Nanobody variants against bacterial adenosylcobinamide kinase

A phenylalanine projecting from a helix marks the modelled binding site on adenosylcobinamide kinase, a bacterial enzyme of cobalamin biosynthesis. All structures and binding outcomes here come from computation, not experiment.

Target sequence: MKSSKFKVQSSKKDPQPSPRDSRLIFVTGGCRSGKSKYALKLAESMNGRKLYLATGEPFDEEMAERIKKHKKERGNNWTTIEEPINVIDAVKKNKRCDVILLDCLTLWISNLLMKDSRLKKIIVNLISTCKHSKANIIIVSNEVGLGIVPDNELARKFRDIIGLANQRIAAASDDVYFVVSGIPLKIK

Starting nanobody sequence: EVQLVESGGGLVQPGGSLTLSCAASGFTFRGFIMAWYRQAPGKKRELVAGIGLQGITQYADSVKGRFTISRDNAKNSVYLQMNSLRAEDTAVYYCAAVGINFGHGRFSSYWGQGTLVTVSS

The two are predicted to dock like this:
Amino acid sequence: MKSSKFKVQSSKKDPQPSPRDSRLIFVTGGCRSGKSKYALKLAESMNGRKLYLATGEPFDEEMAERIKKHKKERGNNWTTIEEPINVIDAVKKNKRCDVILLDCLTLWISNLLMKDSRLKKIIVNLISTCKHSKANIIIVSNEVGLGIVPDNELARKFRDIIGLANQRIAAASDDVYFVVSGIPLKIK
Amino acid sequence: EVQLVESGGGLVQPGGSLTLSCAASGFTFRGFIMAWYRQAPGKKRELVAGIGLQGITQYADSVKGRFTISRDNAKNSVYLQMNSLRAEDTAVYYCAAVGINFGHGRFSSYWGQGTLVTVSS
């Protein structure tokens, strides 16, 4: 039997890992599920400085107006950044934010689809960045696997890539919500 | 109501050129990937060219160097410039859009009615 090795720790109190307070939260759902509205509600329930990180160029005007209204009415410390491509850098650069609402992964992937065949590596990098951030990060994405299979090749490719990205993000997340008919179901 | 309306098809001799246009309405055009498909008689519909939100293009091998896709977000239009046309390019050409529809939050794909291109002597 091989002898085991061990180290005697110093008499000083060992540094404990810092408590992990920040969470990675994934909010998904189908068409008209209310997922973005629920993600906003989650972000509003948290304290601190808040970033709305929009990945679609003026495509979610309803959400932008909701955030504007909340900022006006409640005095919440919201900042809005439109970043269709360099999402990972945006997360890294906004270290003073306590909550980041990324809306949405689906549009971000659509912005990248024609640019770079290394989407898997990019998703892994996003996950790593989010897990090392001190902010609570809420990622909104579309559930695309429950609908009718699209009738064109490019749409099917896009659907499959989003589905794989959703699986990877959900696996890495601390909490996962599936929103259906406006009602959130916590599934992790 | 979503509409994709193709125009510019017709009869052309081999070696000739045509420009197809697709005018879009009823959705946020700049948020959609745009594409041209074609279907020859008795054949499966095939992707010809695509253009992403940021303007990056992809082409079927059979048309590379001869066809050029472009988009004009101000005019909600996508174009297919077809040069050095061959008999095997004869098909109905369809405009297509793929993206997330803001109003519904739905992953959507849309098709035009098609425009016929005939390459014949």

Numbering is sequential along each chain and follows no antibody scheme. Initially, that phenylalanine, target Phe158, meets binder Ile33 and Phe107. The binder's CDR1 and CDR3 loops both reach target Phe59, while CDR2 rests against target Met114.

1. Applying p.Leu53Ile and p.His104Ala yields predicted binding about equal to the start's. In CDR2, Ile53 settles against target Ser110, which leucine only grazed, while Ala104 in CDR3 gives up target Arg32. The effects may cancel, and the starting design is retained.

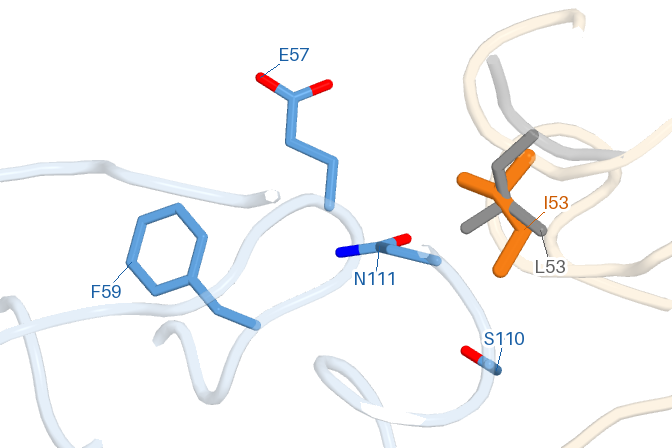
The p.Leu53Ile substitution (old side chain gray, new orange) with target Phe59, Ser110 and Asn111 (blue). Each close-up shows one of several predicted models, with close polar atoms joined by dashes; the discussion ignores those that don't recur across predictions.

2. Given p.Ile100Phe and p.His104Arg, the model expects greatly improved binding. Phe100 in CDR3 keeps isoleucine's contact with target Thr106 and extends to Asn142 and Val144, while Arg104 leaves target Arg32 and only brushes Cys31. Binder Gln54 also gains a hydrogen bond to target Asn111. The larger ring plausibly fills spare room, although the two effects are not separated. Both substitutions are carried forward.

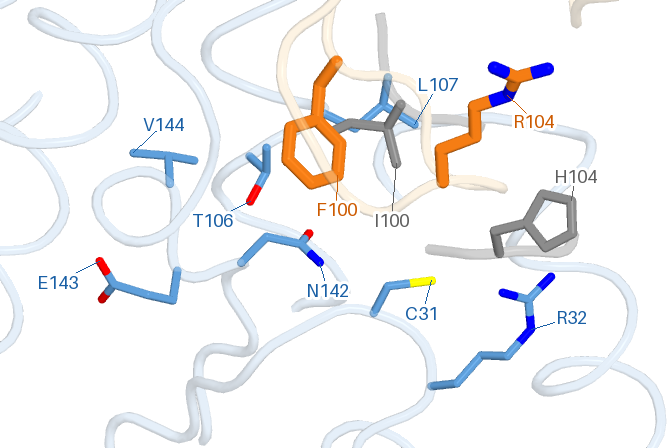
Substitutions p.Ile100Phe and p.His104Arg with target Cys31, Arg32, Thr106, Asn142 and Val144.

3. For the variant with p.Gln58Ile and p.Gly103Leu, predicted binding deteriorates sharply. Ile58 in CDR2 still touches target Met114 but cannot reproduce glutamine's hydrogen bond to its backbone. Leu103, like glycine, hardly reaches the target. Lost hydrogen bonding or a less flexible CDR3 could be responsible, and neither substitution is kept.

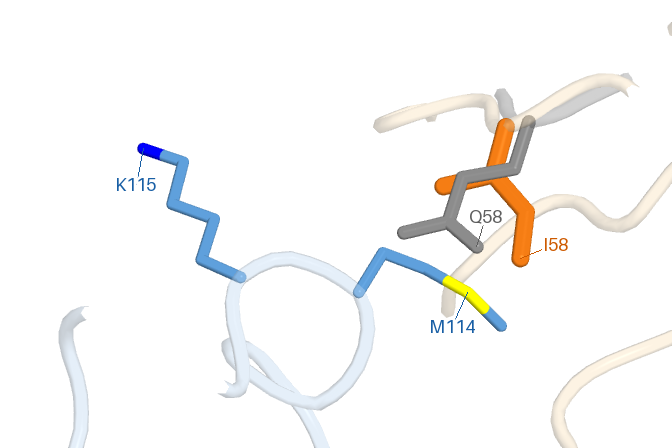
Substitution p.Gln58Ile with target Met114 and Lys115.

4. Per the model, p.Leu53Trp with p.Phe107Gln lowers affinity considerably. Trp53 loses leucine's snug contact with target Ser110 and Asn111, perhaps through excess bulk. Gln107 in CDR3 hydrogen-bonds to the target backbone at Ala155 and Arg159 but abandons Val144 and Ile162. The new bonds apparently fail to repay the lost packing, and the pair is dropped.

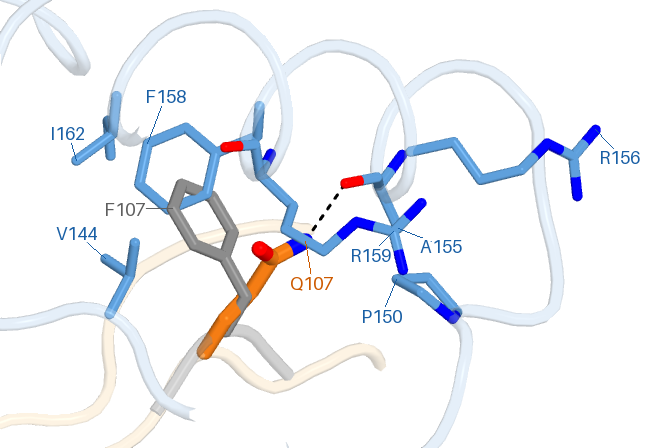
Substitution p.Phe107Gln with target Val144, Ala155, Phe158, Arg159 and Ile162.

5. The variant with p.Phe107Lys and p.Ser109Phe, set against the best design so far, is predicted to be a much weaker binder. Previously, Phe107 lay against target Val144, Phe158, Arg159 and Ile162, and Ser109 hydrogen-bonded to target Asp151. The variant cannot be placed reliably, so its contacts are unknown. Burying a charge or removing the hydroxyl could be costly, and neither change is kept.

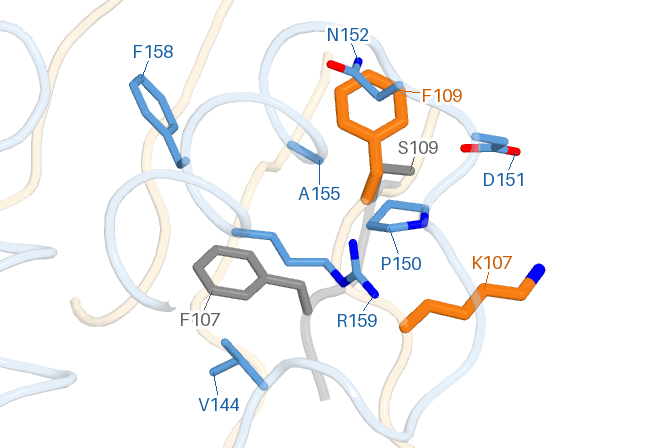
Substitutions p.Phe107Lys and p.Ser109Phe, laid onto the earlier pose, with target Val144, Asp151, Asn152 and Phe158.

6. Applied alone, p.Phe100Asn yields a far looser binder in the model. The small amide only skims target Thr106 and Asn142 and loses Val144. The pose shifts, and CDR2 loses contacts with target Ser110 and Asn111. This suggests an anchoring role for Phe100, which stays.

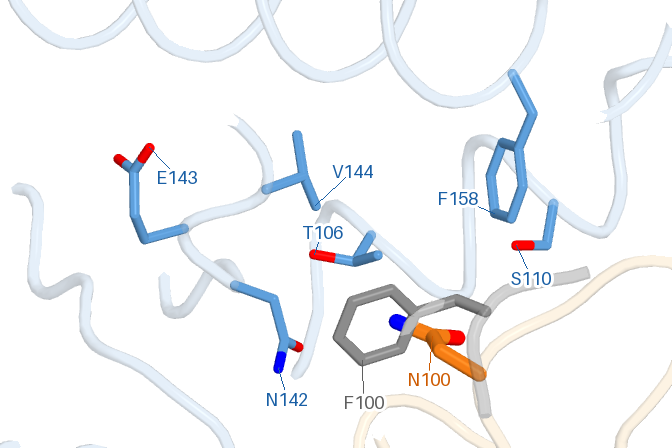
Substitution p.Phe100Asn with target Thr106, Asn142, Val144 and Phe158.

7. Given p.Phe107Val and p.Ser108Glu, binding is expected to improve. Val107 trades target Val144 and Ile162 for Pro150 and Ala155, retaining Phe158 and Arg159. Binder Phe100 now reaches target Phe158 too, while Glu108, like serine, merely grazes target Ala155. A compact hydrophobic side chain may let CDR3 seat better, but a contribution from glutamate cannot be excluded. Both are carried forward.

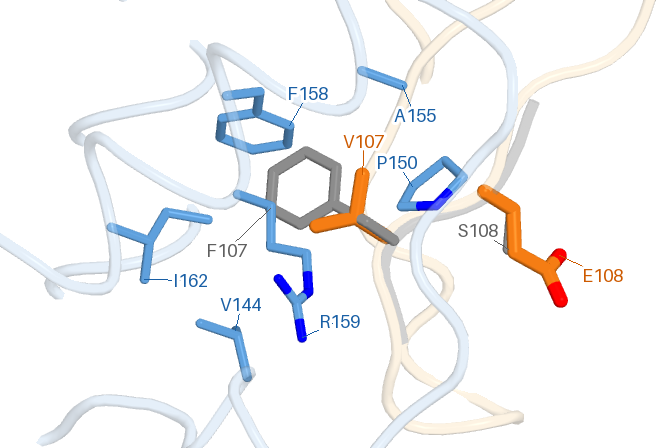
Substitutions p.Phe107Val and p.Ser108Glu with target Pro150, Ala155, Phe158 and Arg159.

8. For the p.Ile56Phe variant, computed binding improves. This CDR2 position keeps its contacts with target Met114 and Lys115 and adds Ile85. The ring probably spans a nonpolar surface too wide for isoleucine, and it joins the best design so far.

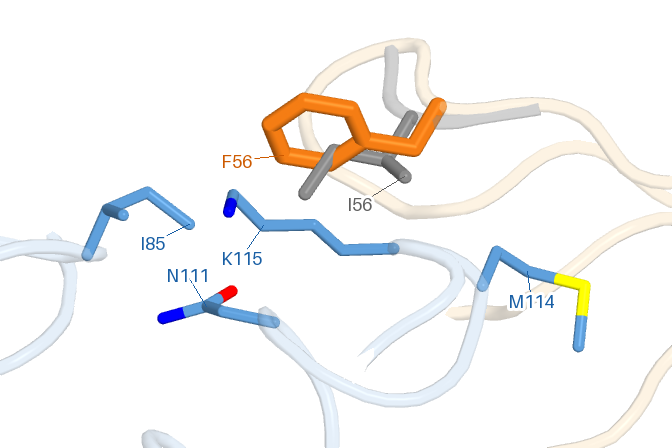
Substitution p.Ile56Phe with target Ile85, Met114 and Lys115.

9. Per the model, p.Phe100Pro greatly lowers affinity. Proline holds target Thr106 and Phe158 but falls short of Asn142 and Val144. Nonpolar character without reach seems insufficient, and proline may also constrain the loop. Phe100 is retained.

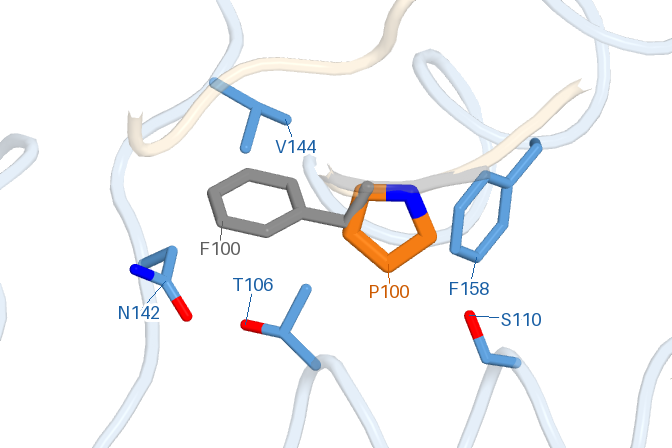
Substitution p.Phe100Pro with target Thr106, Asn142, Val144 and Phe158.

10. The variant with p.Gly52Tyr and p.Gln54Asp is modelled as a much weaker binder than the best design so far. Tyr52 presses on target Leu113 and Met114, where glycine made little contact. Asp54 forms a salt bridge with target Arg118 but surrenders glutamine's packing against Pro84 and Ile85 and its hydrogen bond to Asn111. The pose shifts, suggesting that the new contacts come at the expense of CDR2's fit. Both are discarded.

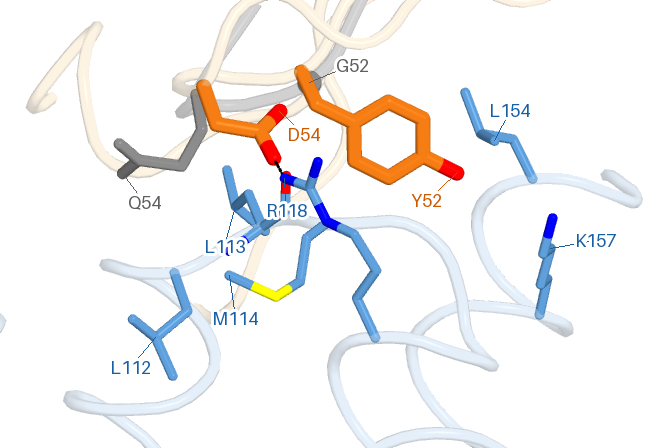
Substitutions p.Gly52Tyr and p.Gln54Asp, with the old binder laid onto the new pose, beside target Leu113, Met114 and Arg118.

11. Applying p.Gly31Tyr and p.Gly103Asn yields a binder predicted to roughly match the best design so far. Tyr31 in CDR1 adds packing against target Phe59 and Leu107 and a hydrogen bond to the Phe59 backbone, while binder position 103 stays peripheral. The contacts do not explain the absence of a gain, and neither change is adopted.

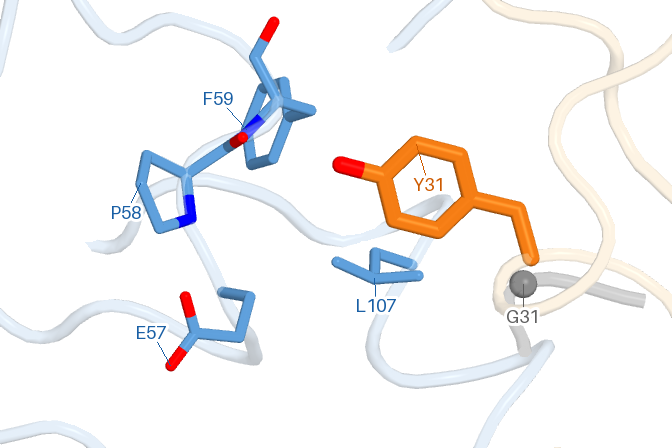
Substitution p.Gly31Tyr with target Phe59 and Leu107.

12. Given p.Gly52Tyr and p.Ala96His, the model expects severely diminished binding. Tyr52 gains target Leu113, and His96 at the base of CDR3 scarcely meets target Asn152, as with alanine. Binder Tyr37 loses its hydrogen bond to that asparagine, and binder Ile33 leaves target Met114. Crowding by tyrosine would fit both Tyr52 variants, though neither isolates it. The pair is dropped.

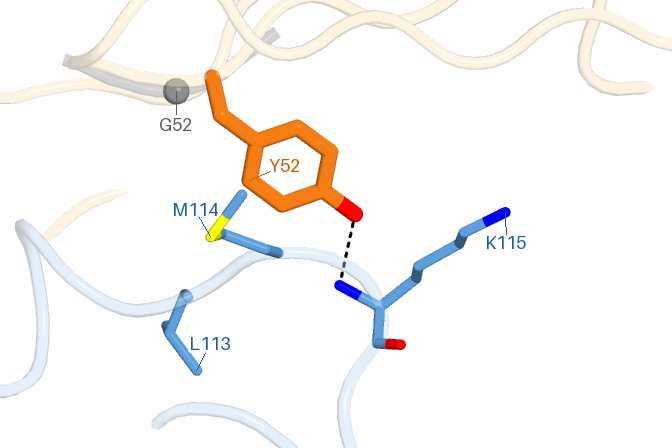
Substitution p.Gly52Tyr with target Leu113, Met114 and Lys115.

13. For the p.Ile33Val variant, predicted binding remains essentially unchanged. Either side chain at this CDR1 position rests on target Leu113 and Met114, so isoleucine's extra carbon appears dispensable. The design keeps Ile33.

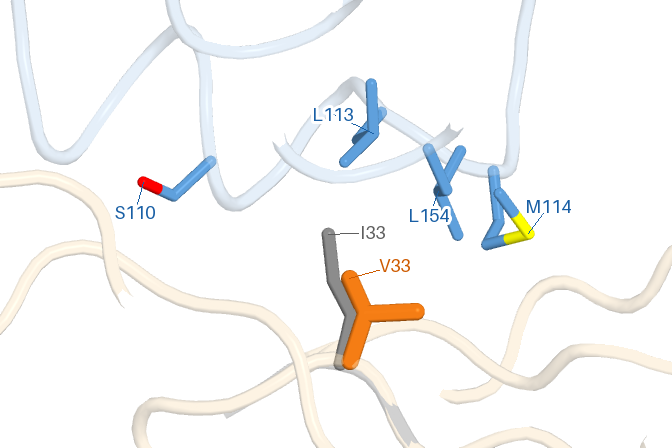
Substitution p.Ile33Val with target Leu113 and Met114.

14. Per the model, p.Gly99Leu lowers affinity. Both residues only brush target Phe158, so direct contacts offer no explanation. Glycine may permit a CDR3 backbone shape that positions neighboring Phe100, and it is retained.

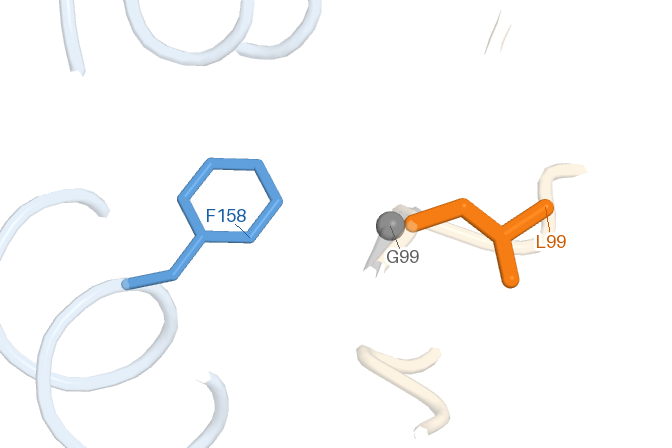
Substitution p.Gly99Leu with target Phe158.

15. The variant with p.Leu53Ile and p.Ser109Asp, set against the best design so far, is computed to be a weaker binder. Ile53 preserves contact with target Ser110. Where serine hydrogen-bonded to target Asp151, Asp109 bonds to the backbone of Asp151 and Asn152, and binder Trp111 loses its own bond to Asp151. Repulsion between the carboxylates is a plausible cause. Neither substitution is kept.

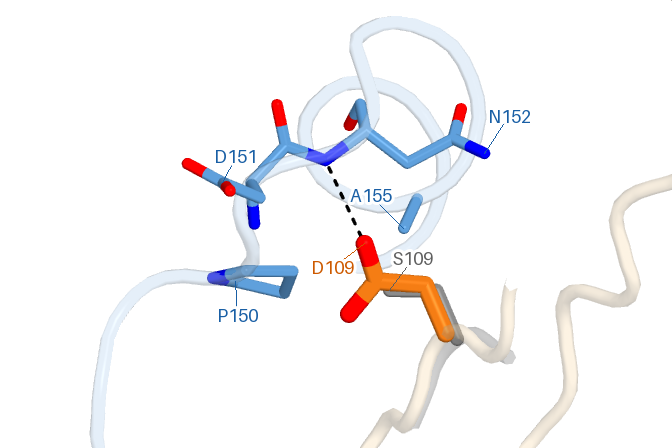
Substitution p.Ser109Asp with target Asp151, Asn152 and Ala155.

16. Applying p.Gln58Trp and p.Phe100Gln yields a far looser binder in the model. Trp58 makes less contact with target Met114 than glutamine did. Gln100 hydrogen-bonds to target Asn142 but forfeits the ring's packing there and on Thr106, Val144 and Phe158, probably a poor exchange. Both are discarded.

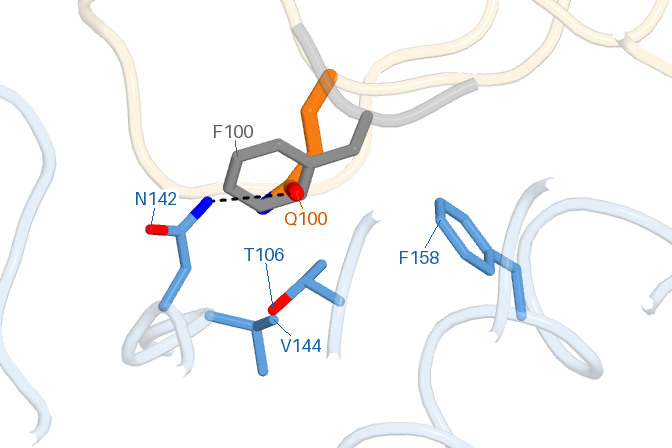
Substitution p.Phe100Gln with target Thr106, Asn142, Val144 and Phe158.

The best design overall is variant 8, which carries p.Ile56Phe, p.Ile100Phe, p.His104Arg, p.Phe107Val and p.Ser108Glu. Its interface is modelled with confidence, and its predicted binding is far better than the start's.

Final sequence: EVQLVESGGGLVQPGGSLTLSCAASGFTFRGFIMAWYRQAPGKKRELVAGIGLQGFTQYADSVKGRFTISRDNAKNSVYLQMNSLRAEDTAVYYCAAVGFNFGRGRVESYWGQGTLVTVSS

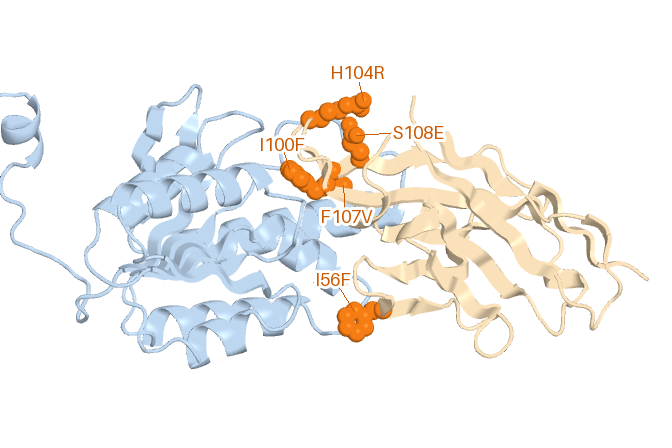
The final complex, with the target pale blue, the binder pale orange and side chains differing from the start as orange spheres.

Against this target, the predictions favor nonpolar side chains sized to their sites. Binder position 100 is best served by an aromatic ring spanning target Thr106, Asn142, Val144 and Phe158, and position 56 by another covering target Ile85, Met114 and Lys115. Compact, hydrophobic Val107, tested only alongside Glu108, suits the surface around target Ala155, while isoleucine and valine serve about equally at binder position 33. Around this core, the favored design keeps neutral hydrogen-bonding groups: binder Gln54 to target Asn111, binder Tyr37 to target Asn152, and binder Ser109 and Trp111 to target Asp151.

The predictions disfavor polar residues or proline at binder position 100 and leucine in place of Gly99. Less certainly, because the evidence comes from paired substitutions, they disfavor large rings at 52, 53, 58 and 109, polar residues at 107, and aspartate at 54 or 109. A new hydrogen bond or salt bridge does not appear to compensate when established packing is lost.